Student: An arginine on the target's first helix, with a glutamate right beside it, stands out at this site. The target is the DUF1722 domain-containing protein of Streptococcus iniae: MIEKREKLLSEKLWAEYKYEVLSKCPRTYLQIREYLKNDFVEVAQVQFLISKAQELEENPFYVINASEHMWGYFKKVATNDEKEAFFALLEAYKKKEVNKQHIIQAFQKLLGKYPNAYLQNSSLLKISNDSLYQNLN

The starting nanobody is: QVQLQESGGGLVQAGGSLRLSCAASGTNFRIEYMGWYRQAPGKERELVAGIDSDGGTGYADSVKSRFTISRDNAKNTVYLQMNSLKPEDTAVYYCAALIKSGSRKLYWGQGTQVTVSS

A model of the two together, with the target as the first chain:
Amino acid sequence: MIEKREKLLSEKLWAEYKYEVLSKCPRTYLQIREYLKNDFVEVAQVQFLISKAQELEENPFYVINASEHMWGYFKKVATNDEKEAFFALLEAYKKKEVNKQHIIQAFQKLLGKYPNAYLQNSSLLKISNDSLYQNLN
Amino acid sequence: QVQLQESGGGLVQAGGSLRLSCAASGTNFRIEYMGWYRQAPGKERELVAGIDSDGGTGYADSVKSRFTISRDNAKNTVYLQMNSLKPEDTAVYYCAALIKSGSRKLYWGQGTQVTVSS
Repeated sequence: MIEKREKLLSEKLWAEYKYEVLSKCPRTYLQIREYLKNDFVEVAQVQFLISKAQELEENPFYVINASEHMWGYFKKVATNDEKEAFFALLEAYKKKEVNKQHIIQAFQKLLGKYPNAYLQNSSLLKISNDSLYQNLN
Repeated sequence: QVQLQESGGGLVQAGGSLRLSCAASGTNFRIEYMGWYRQAPGKERELVAGIDSDGGTGYADSVKSRFTISRDNAKNTVYLQMNSLKPEDTAVYYCAALIKSGSRKLYWGQGTQVTVSS
């Protein structure tokens, strides 16, 4: 019973943080996915690995990769204009003309038009004004 | 912001009992799961017992039938009743809670020492 509950909670926690982790460290992303294949897992271990990834400095290549994965949820519903604008935003981010918060805001706008419960619960897309303030300093 | 506060540890003779408490405080939070972990010197931390939001409980084999986890939702407090204590139960005991306050996060208590003498 405790093993089944720990696995359920670990998977719930992971689903919420997976894109944030992917944006920080693809190695840690794969490590958590591999860990969760075990029958016995602990939510504390998943939280520990998430926290380790969160401590890492922003890497633009990882942010772009995570953004492309999340774009997949809009691929069949977004207009061509929305697609062109989104990928132009990723290019602007790559050139340091915009920051990560601009990408997050683009996803929030898309979610307002095309709701998706899984992405709406994603920690990466819930970054607060405090995070935006820190990024602009 | 959520804080966990543990109490109830101490020194007890083998065969004795202790009751640990872990109280959660803060605003606008929902506790989805609370667990007790322990770590003895030179050993890895291990999960001892857990209780979820619907009252489902689980125990490690080493403490099954001797330890009982319970909760008081009105007080946001989880208890670990430890009976028939053995020297092998000597450890620092930590509570942890998976709490949703916007995002979901695991919070840890400070730890409380349990020492079982023969």

Where do they meet?

Tutor: Numbering runs sequentially along each chain, and all structures and binding effects here are calculated, not observed experimentally. That arginine is Arg5. The binder's CDR1 and CDR2 face its helix, the framework touches target Ile2 and Ala44, and CDR3 reaches target Leu13, Glu16 and Gln47. Each round is compared with the parent, the best design so far.

Student: What does T57A/R104F do?

Tutor: It brings a large predicted loss, with no reliable pose. In CDR2, binder Thr57 only grazes target Met1, but Arg104 in CDR3 packs against target Leu13 and forms a salt bridge with Glu16. Phenylalanine cannot supply that charge, which may matter, though the swaps come together.

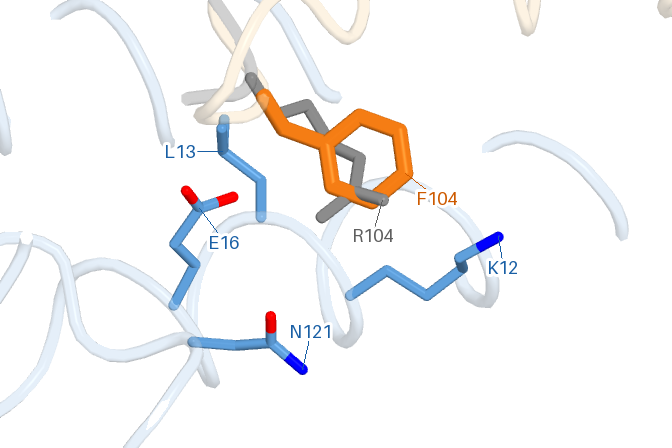
R104F beside target Lys12, Leu13, Glu16 and Asn121, with the old side chain gray, the new one orange and target residues blue. Each close-up shows one of several predicted models, with close polar atoms joined by dashes; some don't hold up in repeat predictions, and the text doesn't count them.

Student: And Y59D, in CDR2?

Tutor: The modelled interface is essentially unchanged, so the parent stays. Either side chain just brushes target Ile2. A salt bridge from binder Arg45 to target Glu42 disappears at no evident cost.

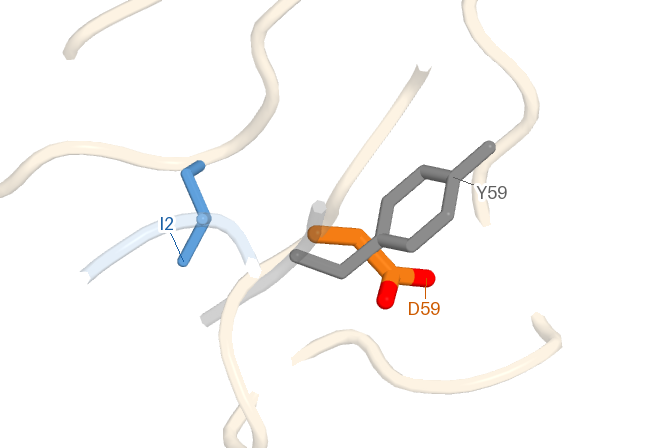
Y59D beside target Ile2.

Student: What about D52G, also in CDR2?

Tutor: The modelled interface improves greatly, and this becomes the parent. Binder Asp52 packs and pairs with target Arg5, while glycine hardly reaches it. The Arg45 bridge and binder Leu106's contact with target Val43 also go. Lost contacts don't explain a gain; perhaps removing the side chain lets the loop settle better.

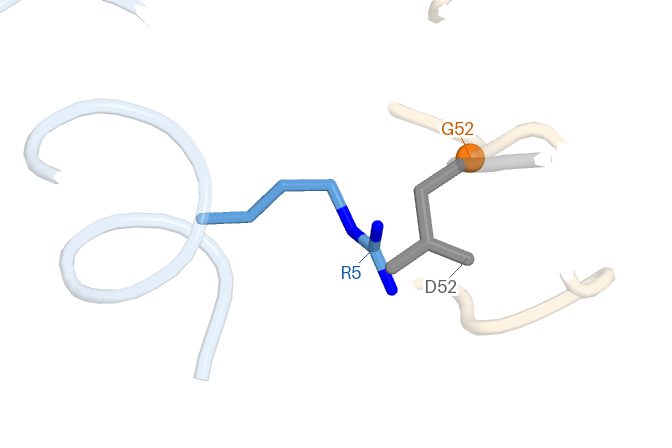
D52G beside target Arg5.

Student: How does Y33R/R104T fare?

Tutor: It is expected to reduce affinity. In CDR1, binder Tyr33 lies against target Arg5, Glu6 and Leu9; arginine keeps Leu9 and turns a hydrogen bond with Glu6 into a salt bridge, but gives up the other packing. Binder Thr104 trades the Glu16 salt bridge for a hydrogen bond and no longer packs on target Lys12. Reduced packing might outweigh the new polar contacts.

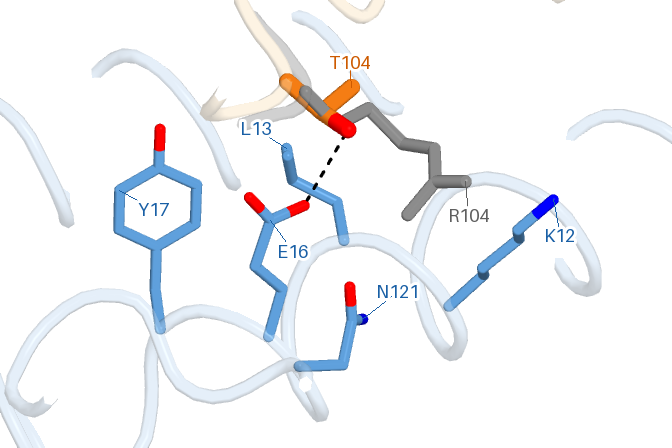
R104T with target Lys12, Leu13, Glu16, Tyr17 and Asn121.

Student: What happens with D54L/L106P?

Tutor: The modelled interface deteriorates sharply, leaving no trustworthy pose. In the parent, Asp54 of CDR2 pairs with target Arg5, while Leu106 of CDR3 rests on target Ala44 and Gln47 and hydrogen-bonds to Gln47 through the backbone. Leucine has no charge and proline no backbone NH, so either could be responsible.

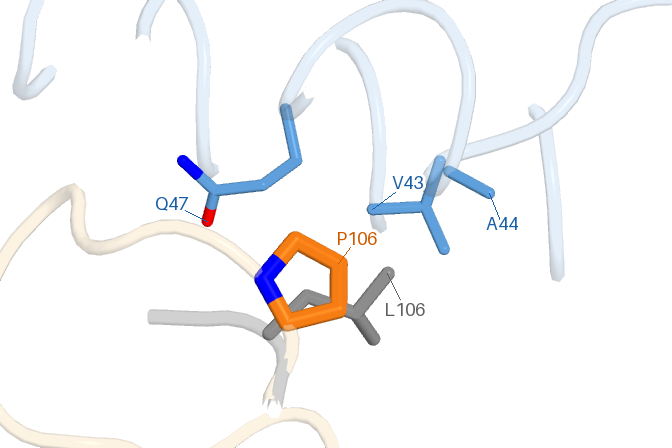
L106P laid onto the parent's pose, with target Val43, Ala44 and Gln47.

Student: And R104L/L106H?

Tutor: That is expected to hurt badly, and the binder's placement is uncertain. Leucine at 104 cannot pair with target Glu16, and histidine at 106 puts a polar ring where leucine covers target Ala44.

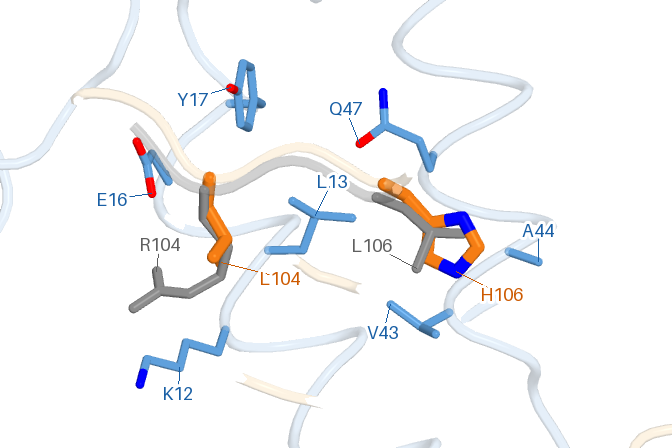
R104L/L106H among target Lys12, Leu13, Glu16, Tyr17, Val43, Ala44 and Gln47.

Student: What about G56S/G102R, in CDR2 and CDR3?

Tutor: The result is a predicted loss. Both glycines make only glancing contact. Binder Ser56 adds hydrogen bonds to target Arg5, and Arg102 a backbone bond to target Lys126. However, binder Asp54 loses its Arg5 bridge and Tyr33 its packing on Glu6, so the new bonds may come at the expense of existing contacts.

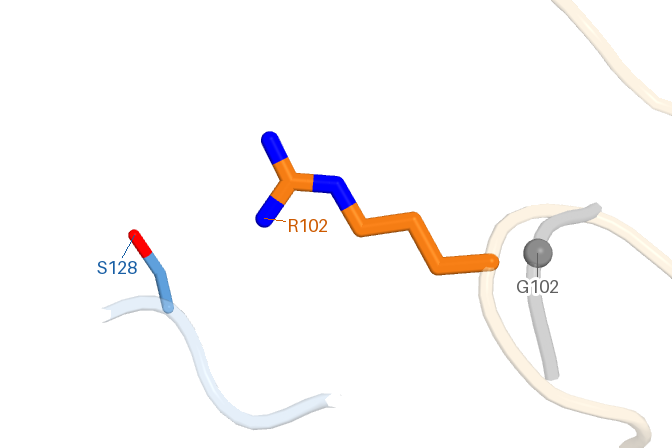
G102R beside target Ser128.

Student: How about G50K/G102K?

Tutor: Affinity is expected to fall steeply, and no dependable pose emerges. Binder Gly50 in CDR2 skims target Ile2, near Arg5, and Gly102 lies by target Lys126. Lysines could bring both crowding and repulsion.

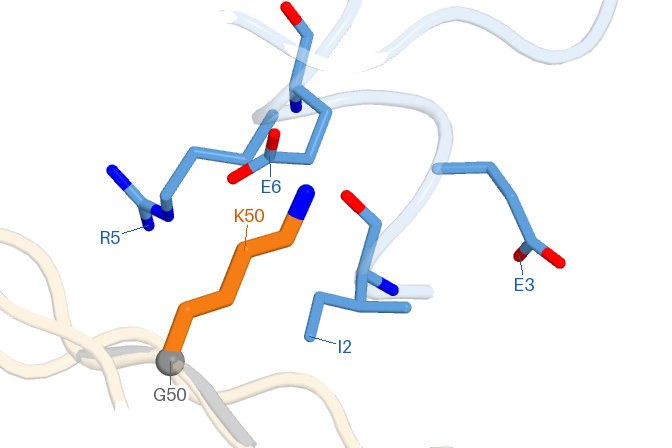
G50K laid onto the parent's pose, with target Ile2, Glu3, Arg5 and Glu6.

Student: And G56I/L106I?

Tutor: A large predicted loss follows, without a convincing pose. Isoleucine branches close to the backbone, which might strain the loop at binder Gly56 or spoil Leu106's fit against target Ala44 and Gln47.

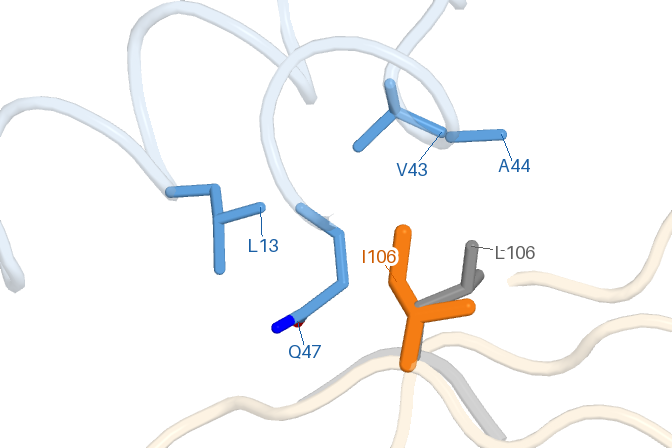
L106I with target Leu13, Val43, Ala44 and Gln47.

Student: What does D54F/L98I give?

Tutor: The modelled interface deteriorates severely, and its geometry is unresolved. Phenylalanine removes a charged partner of target Arg5, while isoleucine reshapes the CDR3 side chain that sits on target Leu9 and Val43. Their effects cannot be separated.

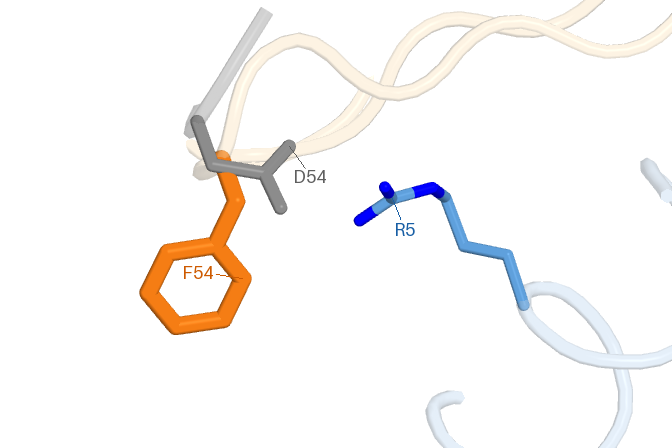
D54F laid onto the parent's pose, beside target Arg5.

Student: What about S103N/R104T?

Tutor: It is expected to enhance affinity, and both swaps join the parent. Binder Ser103 hydrogen-bonds to target Glu16, whereas asparagine packs against Ser123 and bonds to Lys126. Binder Thr104 keeps the Leu13 packing and backbone bonds to Glu16 and Tyr17, hydrogen-bonds to Glu16, and removes a positive charge near Lys12. Since R104T also appears in an earlier loss, its partner swap seems to matter.

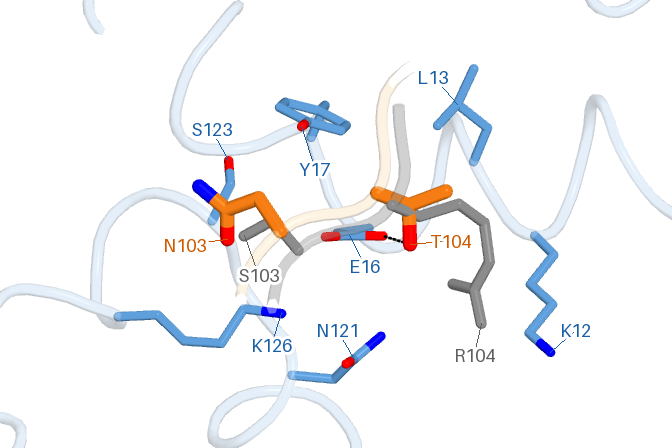
S103N/R104T among target Lys12, Leu13, Glu16, Tyr17, Asn121, Ser123 and Lys126.

Student: And N103S/T104Y?

Tutor: This is expected to hurt considerably, with no credible pose. Serine may fall short of target Ser123 and Lys126, and tyrosine is much bulkier than the threonine fitted against target Leu13 and Glu16.

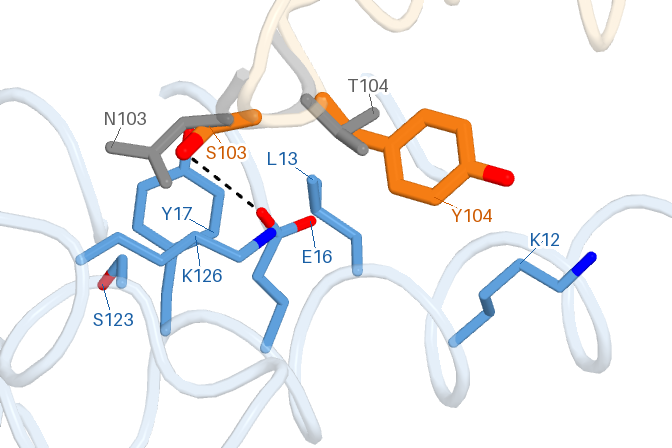
N103S/T104Y with target Lys12, Leu13, Glu16, Tyr17, Ser123 and Lys126.

Student: How does G56S/T104Y do?

Tutor: The predicted loss is large. Binder Ser56 bonds to target Arg5. Binder Tyr104 packs against target Lys12, Leu13 and Glu16 and keeps the backbone bonds, but lacks threonine's side-chain bond to Glu16. Binder Asn103 leaves Lys126 for Glu16 and Tyr17, and binder Lys100 pairs with Glu16. The ring may be forcing CDR3 into a poorer arrangement despite the added contacts.

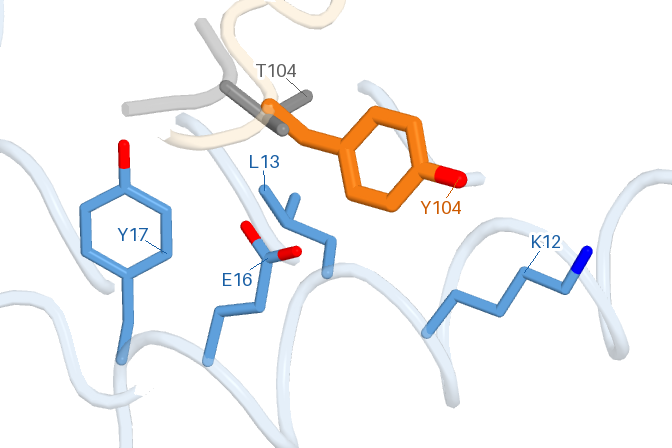
T104Y with target Lys12, Leu13, Glu16 and Tyr17.

Student: What about G50Y/N103D?

Tutor: The modelled interface worsens drastically, and the pose is in doubt. Tyrosine may not fit where binder Gly50 approaches target Ile2. Aspartate at 103 could attract target Lys126, but might also be repelled by Glu16.

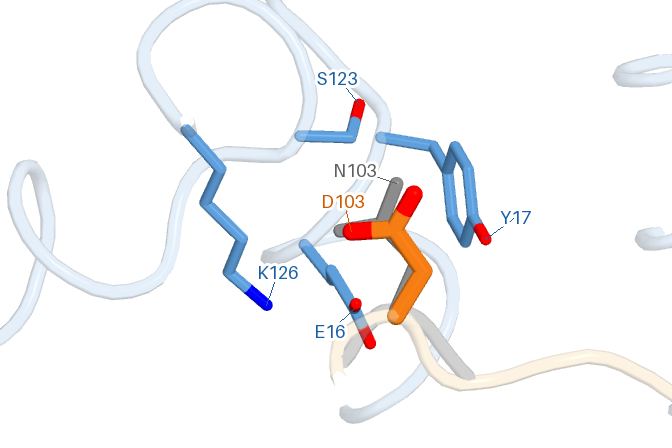
N103D with target Glu16, Tyr17, Ser123 and Lys126.

Student: And G56Q/L106W?

Tutor: It is expected to reduce affinity greatly, with no settled pose. Glutamine adds bulk beside target Arg5, and tryptophan may overfill binder Leu106's place against target Ala44 and Gln47.

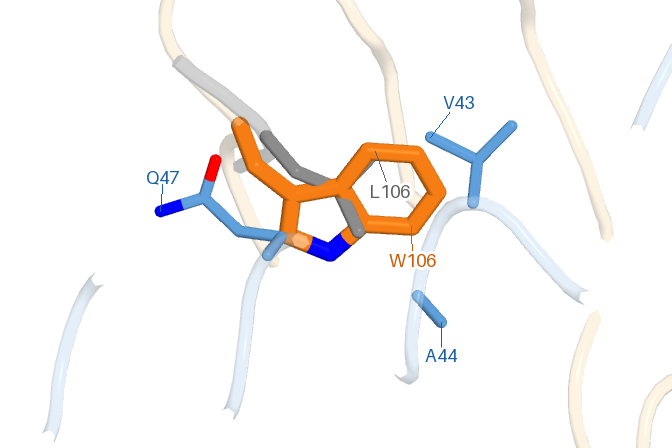
L106W with target Val43, Ala44 and Gln47.

Student: What does Y33R/G50D do?

Tutor: It gives a predicted gain, and both swaps are kept. Binder Arg33 again trades tyrosine's broader packing for a salt bridge with target Glu6, retaining Leu9. Where Gly50 hardly touches the target, Asp50 packs against Ile2 and Arg5 and pairs with Arg5, while binder Asp54 loses its bridge. Asp50 also lies near target Glu6, a repulsion that Arg33 may offset. That could be why Y33R fares better here than before, though the parent differs too.

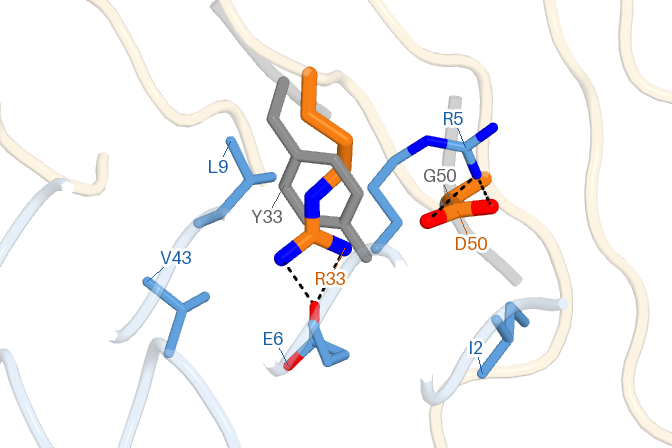
Y33R/G50D among target Ile2, Arg5, Glu6, Leu9 and Val43.

Student: Which design is best overall?

Tutor: That one, carrying Y33R/G50D/D52G/S103N/R104T. It shows a large predicted gain over the start and a confidently modelled interface. Its sequence is: QVQLQESGGGLVQAGGSLRLSCAASGTNFRIERMGWYRQAPGKERELVADIGSDGGTGYADSVKSRFTISRDNAKNTVYLQMNSLKPEDTAVYYCAALIKSGNTKLYWGQGTQVTVSS

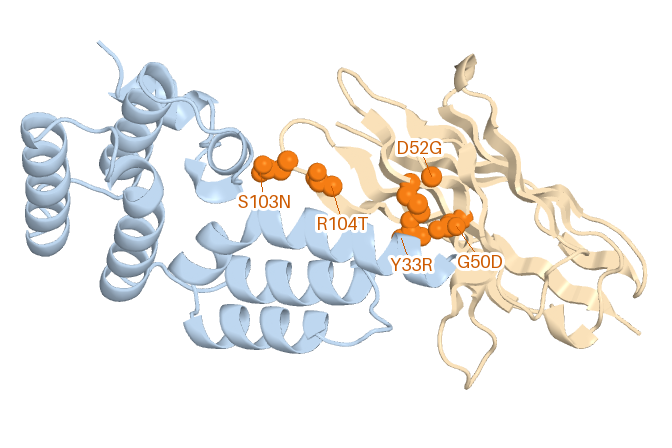
The final complex, with the target pale blue, the binder pale orange and side chains that differ from the start as orange spheres.

Student: So what does this target want from a binder?

Tutor: The predictions favor well-placed complementary charges: binder Asp50 for target Arg5, Arg33 for Glu6 and Glu32 for Lys12. Glycine is preferred to aspartate at binder 52, so a salt bridge alone is no guarantee. In CDR3 they favor compact polar residues, with Asn103 against target Ser123 and Thr104 against Leu13, Glu16 and Tyr17.

The best model also keeps hydrophobic cover: binder Leu47 on target Ile2, Leu98 on Leu9 and Val43, and Leu106 and Trp108 on Ala44. The predictions argue against replacing binder Leu106, Gly56 or Gly102, against large hydrophobic residues at 54 or 104, and against lysine or tyrosine at 50. Those warnings all come from paired swaps, so the blame on any one position remains an inference.